A binder for this site has to satisfy exposed acidic side chains and cover a hydrophobic patch that lies right beside them, along the same helix. Carboxylates are costly to take out of water without a polar partner, whereas the neighbouring phenylalanine and leucines offer only nonpolar surface. The target is a toxin from Nocardia, possibly a single domain of it, and the binder is a nanobody.

Target sequence: MSDALAQVGGLPVEVAVDYAELIAFLELTPWEGPPYSDDIPDGEMRRMVFGPDGAGLAVYVVLEQERRVVVVHVAWVR

Starting nanobody: EVQLVESGGGLVQPGGSLRLSCAASGSISNIRVQAWYRQAPGKGRELVAGISRSGRIAYADSVKGRFTISRDNAKNTLYLQMNSLRPEDTAVYYCAFSLTVSLREDAFDYWGQGTLVTVSS

All structures and outcomes here are inferred from computational predictions, and none is measured. Residues are numbered sequentially along each chain, without an antibody numbering scheme.

In the starting model, the binder meets the acids through CDR2. Its S52 and S54 hydrogen-bond to target E21, while its R56 forms a salt bridge with target D18, lies against E21, L22 and F25, and hydrogen-bonds to the backbone of target V49. Binder V33 in CDR1 rests on target F25, and binder A58 and L103 both cover F25 and L28. In CDR3, binder V101 sits against target A20 and E21.

If we introduce G to A at position 50, I to E at position 51 and S to K at position 54 of the binder, we should expect steady binding. K54 trades the serine's hydrogen bond to target E21 for a salt bridge with D18. Binder A50 settles onto target F25, which position 51 still only grazes. Elsewhere, binder L103 picks up target A24, and R56 loses its bond to the target backbone. These gains and losses may cancel, and the starting design is kept.

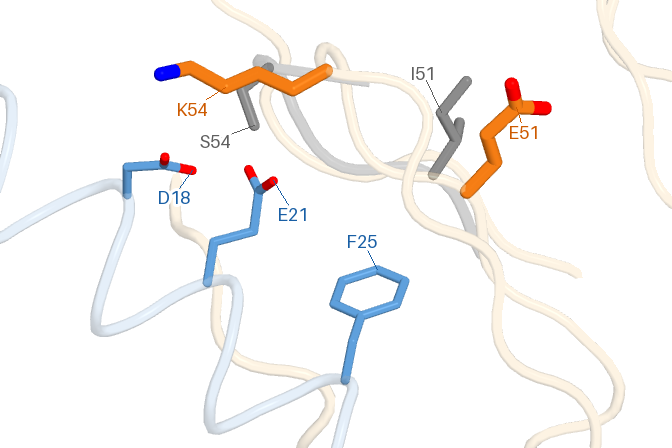
Binder S to K at position 54 and I to E at position 51 near target D18, E21 and F25, with old side chains gray, new ones orange and target residues blue. Throughout, dashed lines are the polar contacts of just the one model drawn; the discussion ignores those that don't recur across predictions.

If a mutant with R to H at position 32, S to V at position 52 and I to N at position 57 is tested, it is predicted to come out behind the starting design. It has no reliable modelled pose, so only the old contacts offer clues. Binder R32 and I57 are peripheral, which makes position 52 the likeliest cause: valine cannot supply the serine's hydrogen bond to target E21.

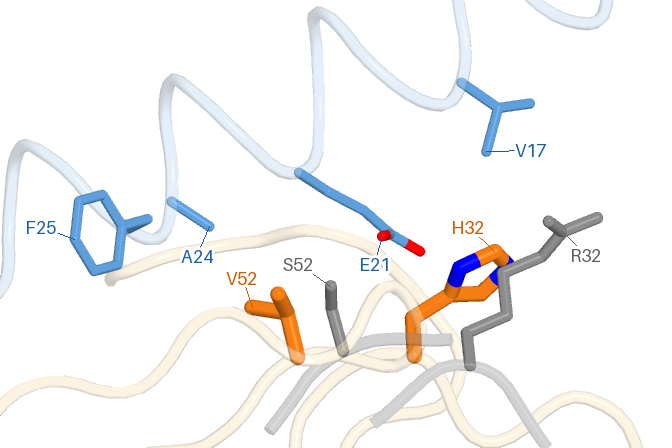
Binder S to V at position 52 and R to H at position 32, with target V17, E21, A24 and F25.

S to L at position 52, together with L to I at position 103, is a predicted loss for binding. The binder's placement becomes uncertain. Leucine removes the hydroxyl facing target E21, and isoleucine branches closer to the backbone, which may alter the fit on target F25 and L28. Either could be responsible.

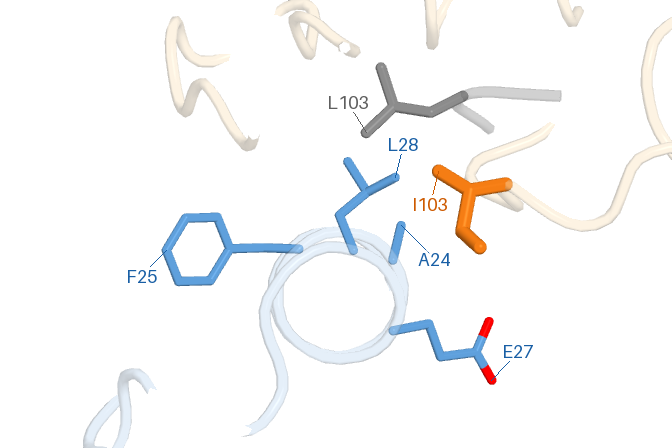
Binder L to I at position 103, with target A24, F25, E27 and L28.

With V to D at position 33, G to F at position 50 and V to Y at position 101, computed binding comes out weaker than for the starting design. No dependable complex emerges. Aspartate would put a charge where valine touches target F25, and the new rings may crowd the helix, but these effects cannot be separated.

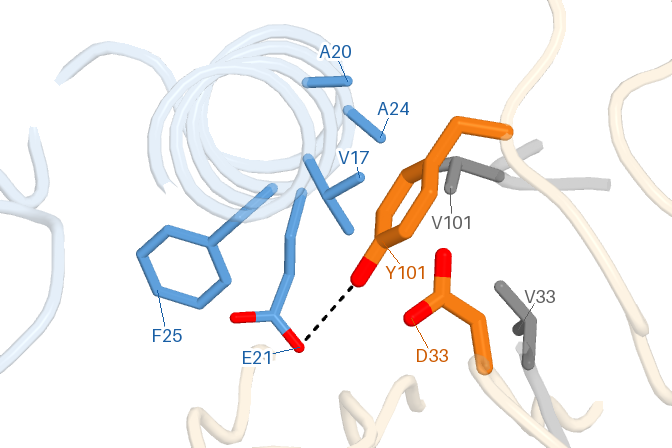
Binder V to Y at position 101 and V to D at position 33, with target A20, E21 and F25.

The combination of S to N at position 52, A to E at position 58 and Y to L at position 59 appears detrimental to predicted binding. The pose is unresolved. Glutamate plausibly suits target F25 and L28 poorly, and asparagine, though polar, may not reproduce the serine's geometry at target E21. Binder Y59 has only a glancing contact with target T29 to lose.

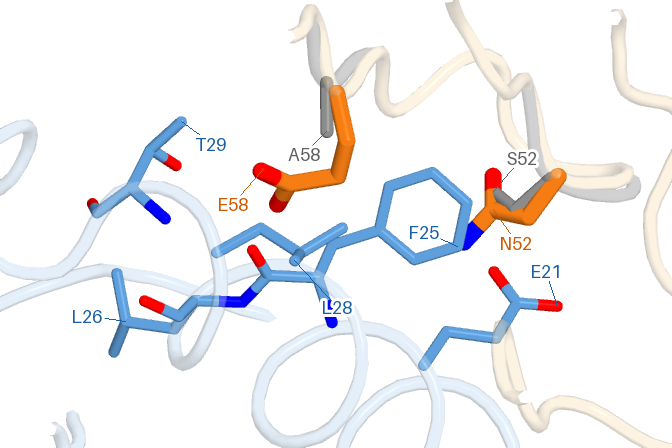
Binder S to N at position 52 and A to E at position 58, overlaid on the earlier design's pose beside target E21, F25, L28 and T29.

If we introduce R to K at position 32, S to T at position 52 and S to G at position 54, the prediction is looser binding. The model offers no firm placement. Both serines hydrogen-bond to target E21 in the starting design; glycine removes one hydroxyl, and threonine adds a methyl beside the other. Even such modest changes may disturb the arrangement around this carboxylate.

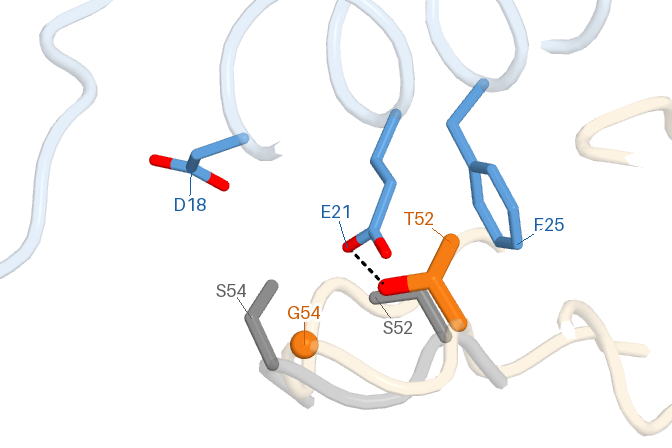
Binder S to T at position 52 and S to G at position 54, with target D18, E21 and F25.

If G to Y at position 50 is tested with R to M at position 56, the mutant is expected to fall behind the starting design. Methionine cannot keep the arginine's salt bridge to target D18, and tyrosine adds bulk near target F25 where there was no side chain. Without a trustworthy pose, it is unclear which matters.

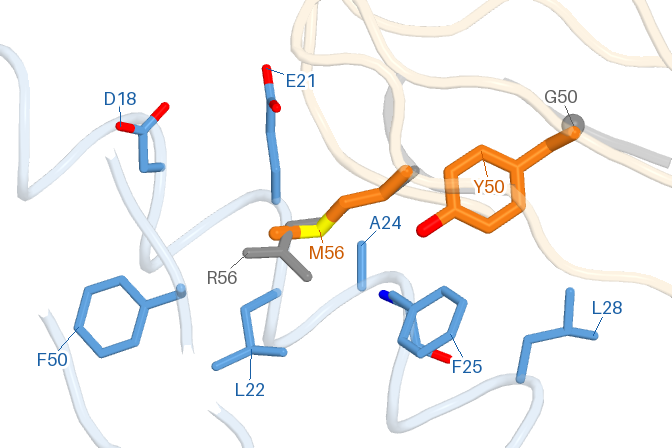
Binder R to M at position 56 and G to Y at position 50, with target D18, E21, L22, F25 and F50.

S to E at position 54, paired with A to V at position 58, is a loss for modelled binding. The new contacts cannot be read with confidence. Glutamate would bring a negative charge close to target D18 and E21, so repulsion is a reasonable guess, although branched valine may also sit awkwardly on target F25 and L28.

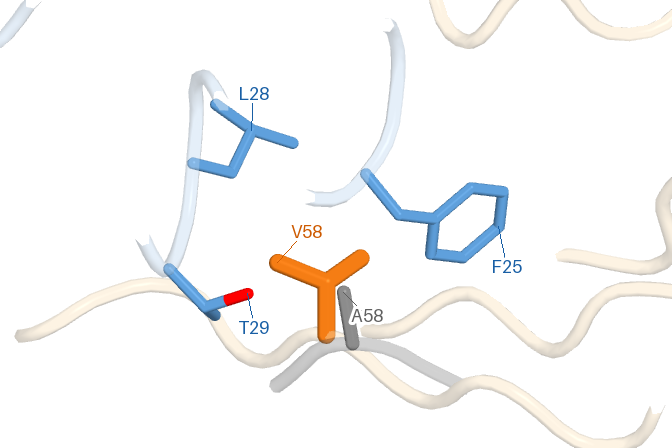
Binder A to V at position 58, with target F25, L28 and T29.

With S to N at position 54 and I to V at position 57, predicted binding comes out about equal to that of the starting design. N54 hydrogen-bonds to target D18 and E21 and also reaches E21 through its backbone, while V57 stays at the margin. The added bonds may only repay the cost of taking polar groups out of water. Neither substitution is kept.

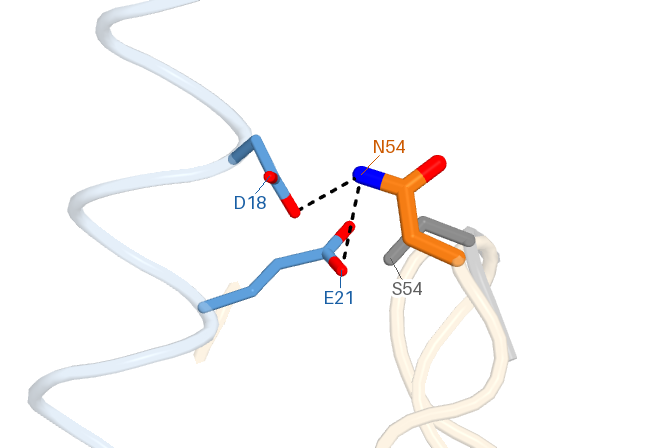
Binder S to N at position 54, with target D18 and E21.

R to F at position 56, along with A to Y at position 58, appears beneficial to predicted binding. F56 gives up the arginine's polar links to target D18 and V49, but stays against E21, L22 and F25 and reaches target F50. Y58 extends the alanine's coverage of target F25 and L28 to T29, and the backbone of binder S54 gains a hydrogen bond to E21. Broader aromatic packing probably outweighs the lost salt bridge, though neither ring can be credited alone. This mutant becomes the best design so far, and both substitutions carry forward.

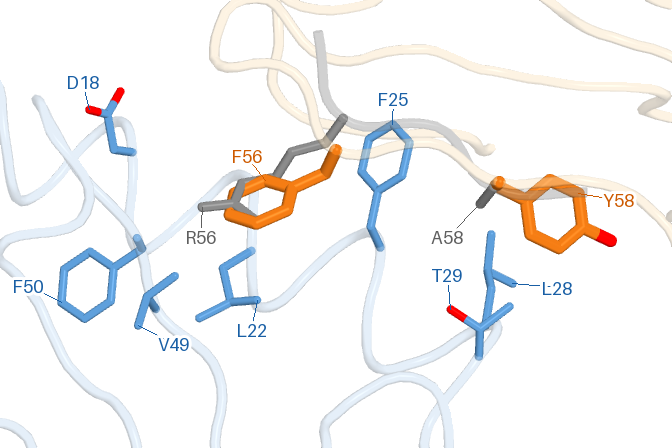
Binder R to F at position 56 and A to Y at position 58, with target D18, L22, F25, L28, T29 and F50.

If we introduce S to H at position 52, V to H at position 101 and L to W at position 103, we should expect far looser binding than for the best design so far. No convincing pose remains. The histidines replace compact residues that both touch target E21 and may crowd it. The tryptophan's part cannot be judged from this mutant.

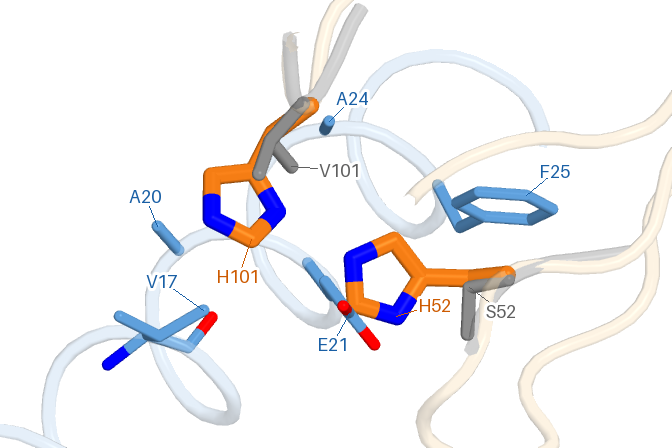
Binder V to H at position 101 and S to H at position 52, overlaid on the earlier design's pose beside target A20, E21 and F25.

If S to R at position 54 and R to D at position 104 are tested together, the prediction puts them behind the best design so far. The binding geometry is uncertain. Binder R104 has no consistent target contact, whereas S54 holds target E21 through both side chain and backbone, so suspicion falls mainly on position 54.

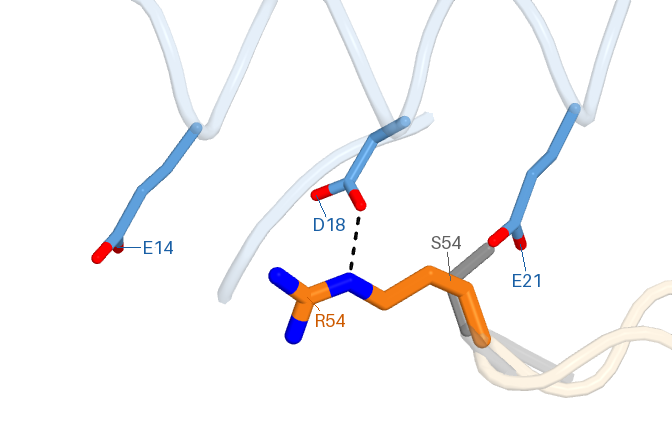
Binder S to R at position 54, with target E14, D18 and E21.

S to R at position 54 on its own is a predicted loss for binding. Again there is no settled pose, and this time the arginine is isolated as the cause. A positive charge near target D18 and E21 looks attractive, but in this background it apparently does not make up for losing the small serine.

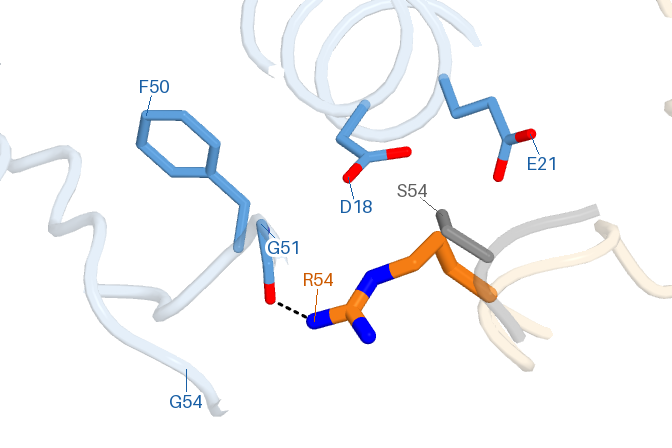
Binder S to R at position 54, with target D18, E21, F50 and G51.

With L to W at position 103 alone, modelled binding comes out stronger than for the best design so far. The indole keeps the leucine's contacts with target F25 and L28 and adds A24. Binder V101 also reaches A24, and framework L47 meets target L28, while binder V33, S52 and Y58 lose their packing against F25. The broad ring seems to cover this face of the helix well enough to offset those losses, which suggests that the histidines, or the combination, caused its earlier setback. W103 carries forward.

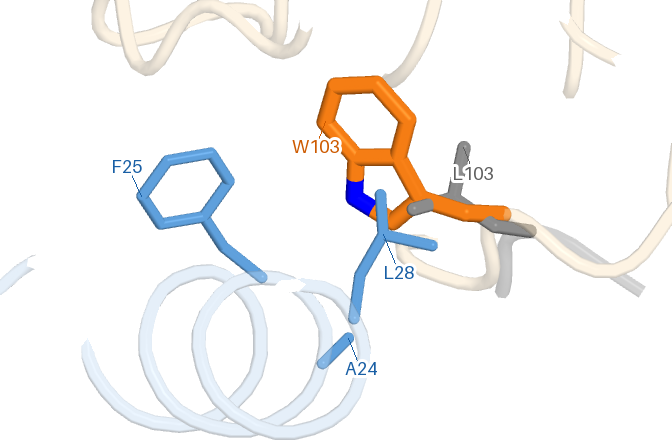
Binder L to W at position 103, with target A24, F25 and L28.

I to R at position 57, combined with Y to N at position 58, appears strongly detrimental to computed binding. Position 57 only brushes target F25 before and after. N58 touches target F25 and L28 but lacks the tyrosine's reach to T29, and binder L47 comes away from L28. Putting a small amide on this hydrophobic surface is the likely cost, though the contacts only partly explain so large a drop.

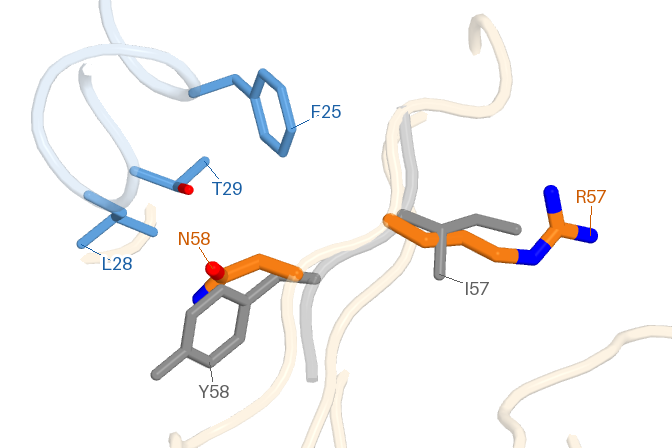
Binder Y to N at position 58 and I to R at position 57, with target F25, L28 and T29.

If we introduce Y to S at position 58 and W to Q at position 103, the expected result is much looser binding. The binder can no longer be placed reliably. Rings that together cover target A24, F25, L28 and T29 give way to smaller polar side chains, presumably leaving the hydrophobic patch without a suitable partner.

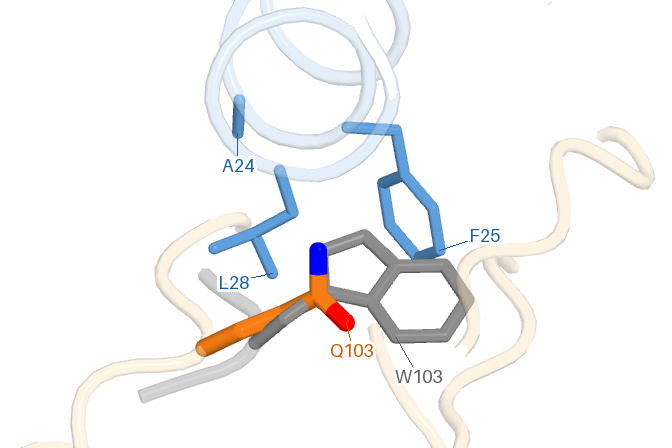
Binder W to Q at position 103, with target A24, F25 and L28.

If R to F at position 32, Q to M at position 34 and S to R at position 54 are tested together, they are predicted to come out ahead of the best design so far. R54 keeps the backbone hydrogen bond to target E21, forms a salt bridge with D18 and extends to target P52. The unchanged binder R53 gains salt bridges with D18 and E21. F32 lies against target V17, as the arginine did, and M34 makes no lasting contact. Since R54 alone was unfavorable earlier, its effect seems to depend on its surroundings. Removing the positive charge at position 32 may help, as may M34 or the W103 now present. All three substitutions are kept.

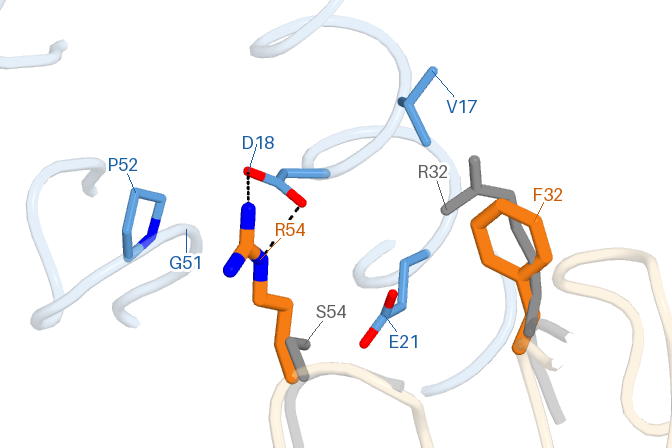
Binder S to R at position 54 and R to F at position 32, with target V17, D18, E21 and P52.

This mutant is the best design overall: EVQLVESGGGLVQPGGSLRLSCAASGSISNIFVMAWYRQAPGKGRELVAGISRRGFIYYADSVKGRFTISRDNAKNTLYLQMNSLRPEDTAVYYCAFSLTVSWREDAFDYWGQGTLVTVSS

It differs from the start by F32, M34, R54, F56, Y58 and W103. Its predicted binding is far better than that of the starting nanobody, and confidence in the modelled interface is moderate.

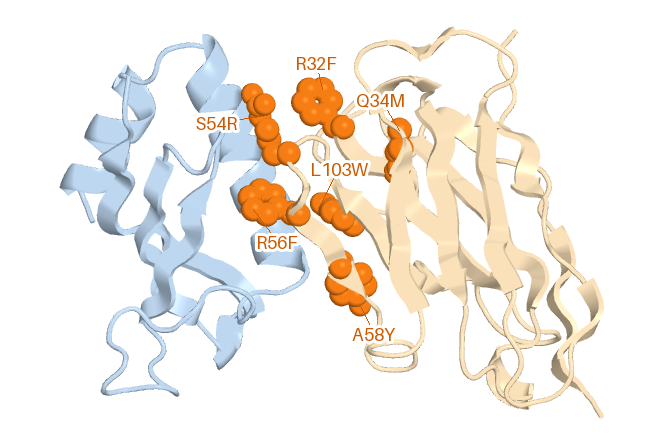
The whole final complex, with the target pale blue, the binder pale orange and the side chains that differ from the start as orange spheres.

The predictions favor a binder that covers the hydrophobic patch with aromatic rings: F56 against target L22, F25, M48 and F50, Y58 against target L28, and W103 across target A24, F25 and L28. Of these, only the tryptophan's benefit is shown in isolation. Binder V101 and framework L47 complete the cover with smaller nonpolar side chains, and F32 rests on target V17.

At the acidic end, the predictions favor keeping binder S52 as a small hydrogen-bond donor to target E21, with R53 and R54 pairing with the acids. R54 is best kept together with F32, M34 and W103, the only setting in which it accompanies a gain. The models argue against replacing S52, placing small polar or acidic residues at position 58, putting rings at positions 50 or 101, and adding acids at positions 33 or 54, although each of these cautions rests on mutants carrying more than one substitution.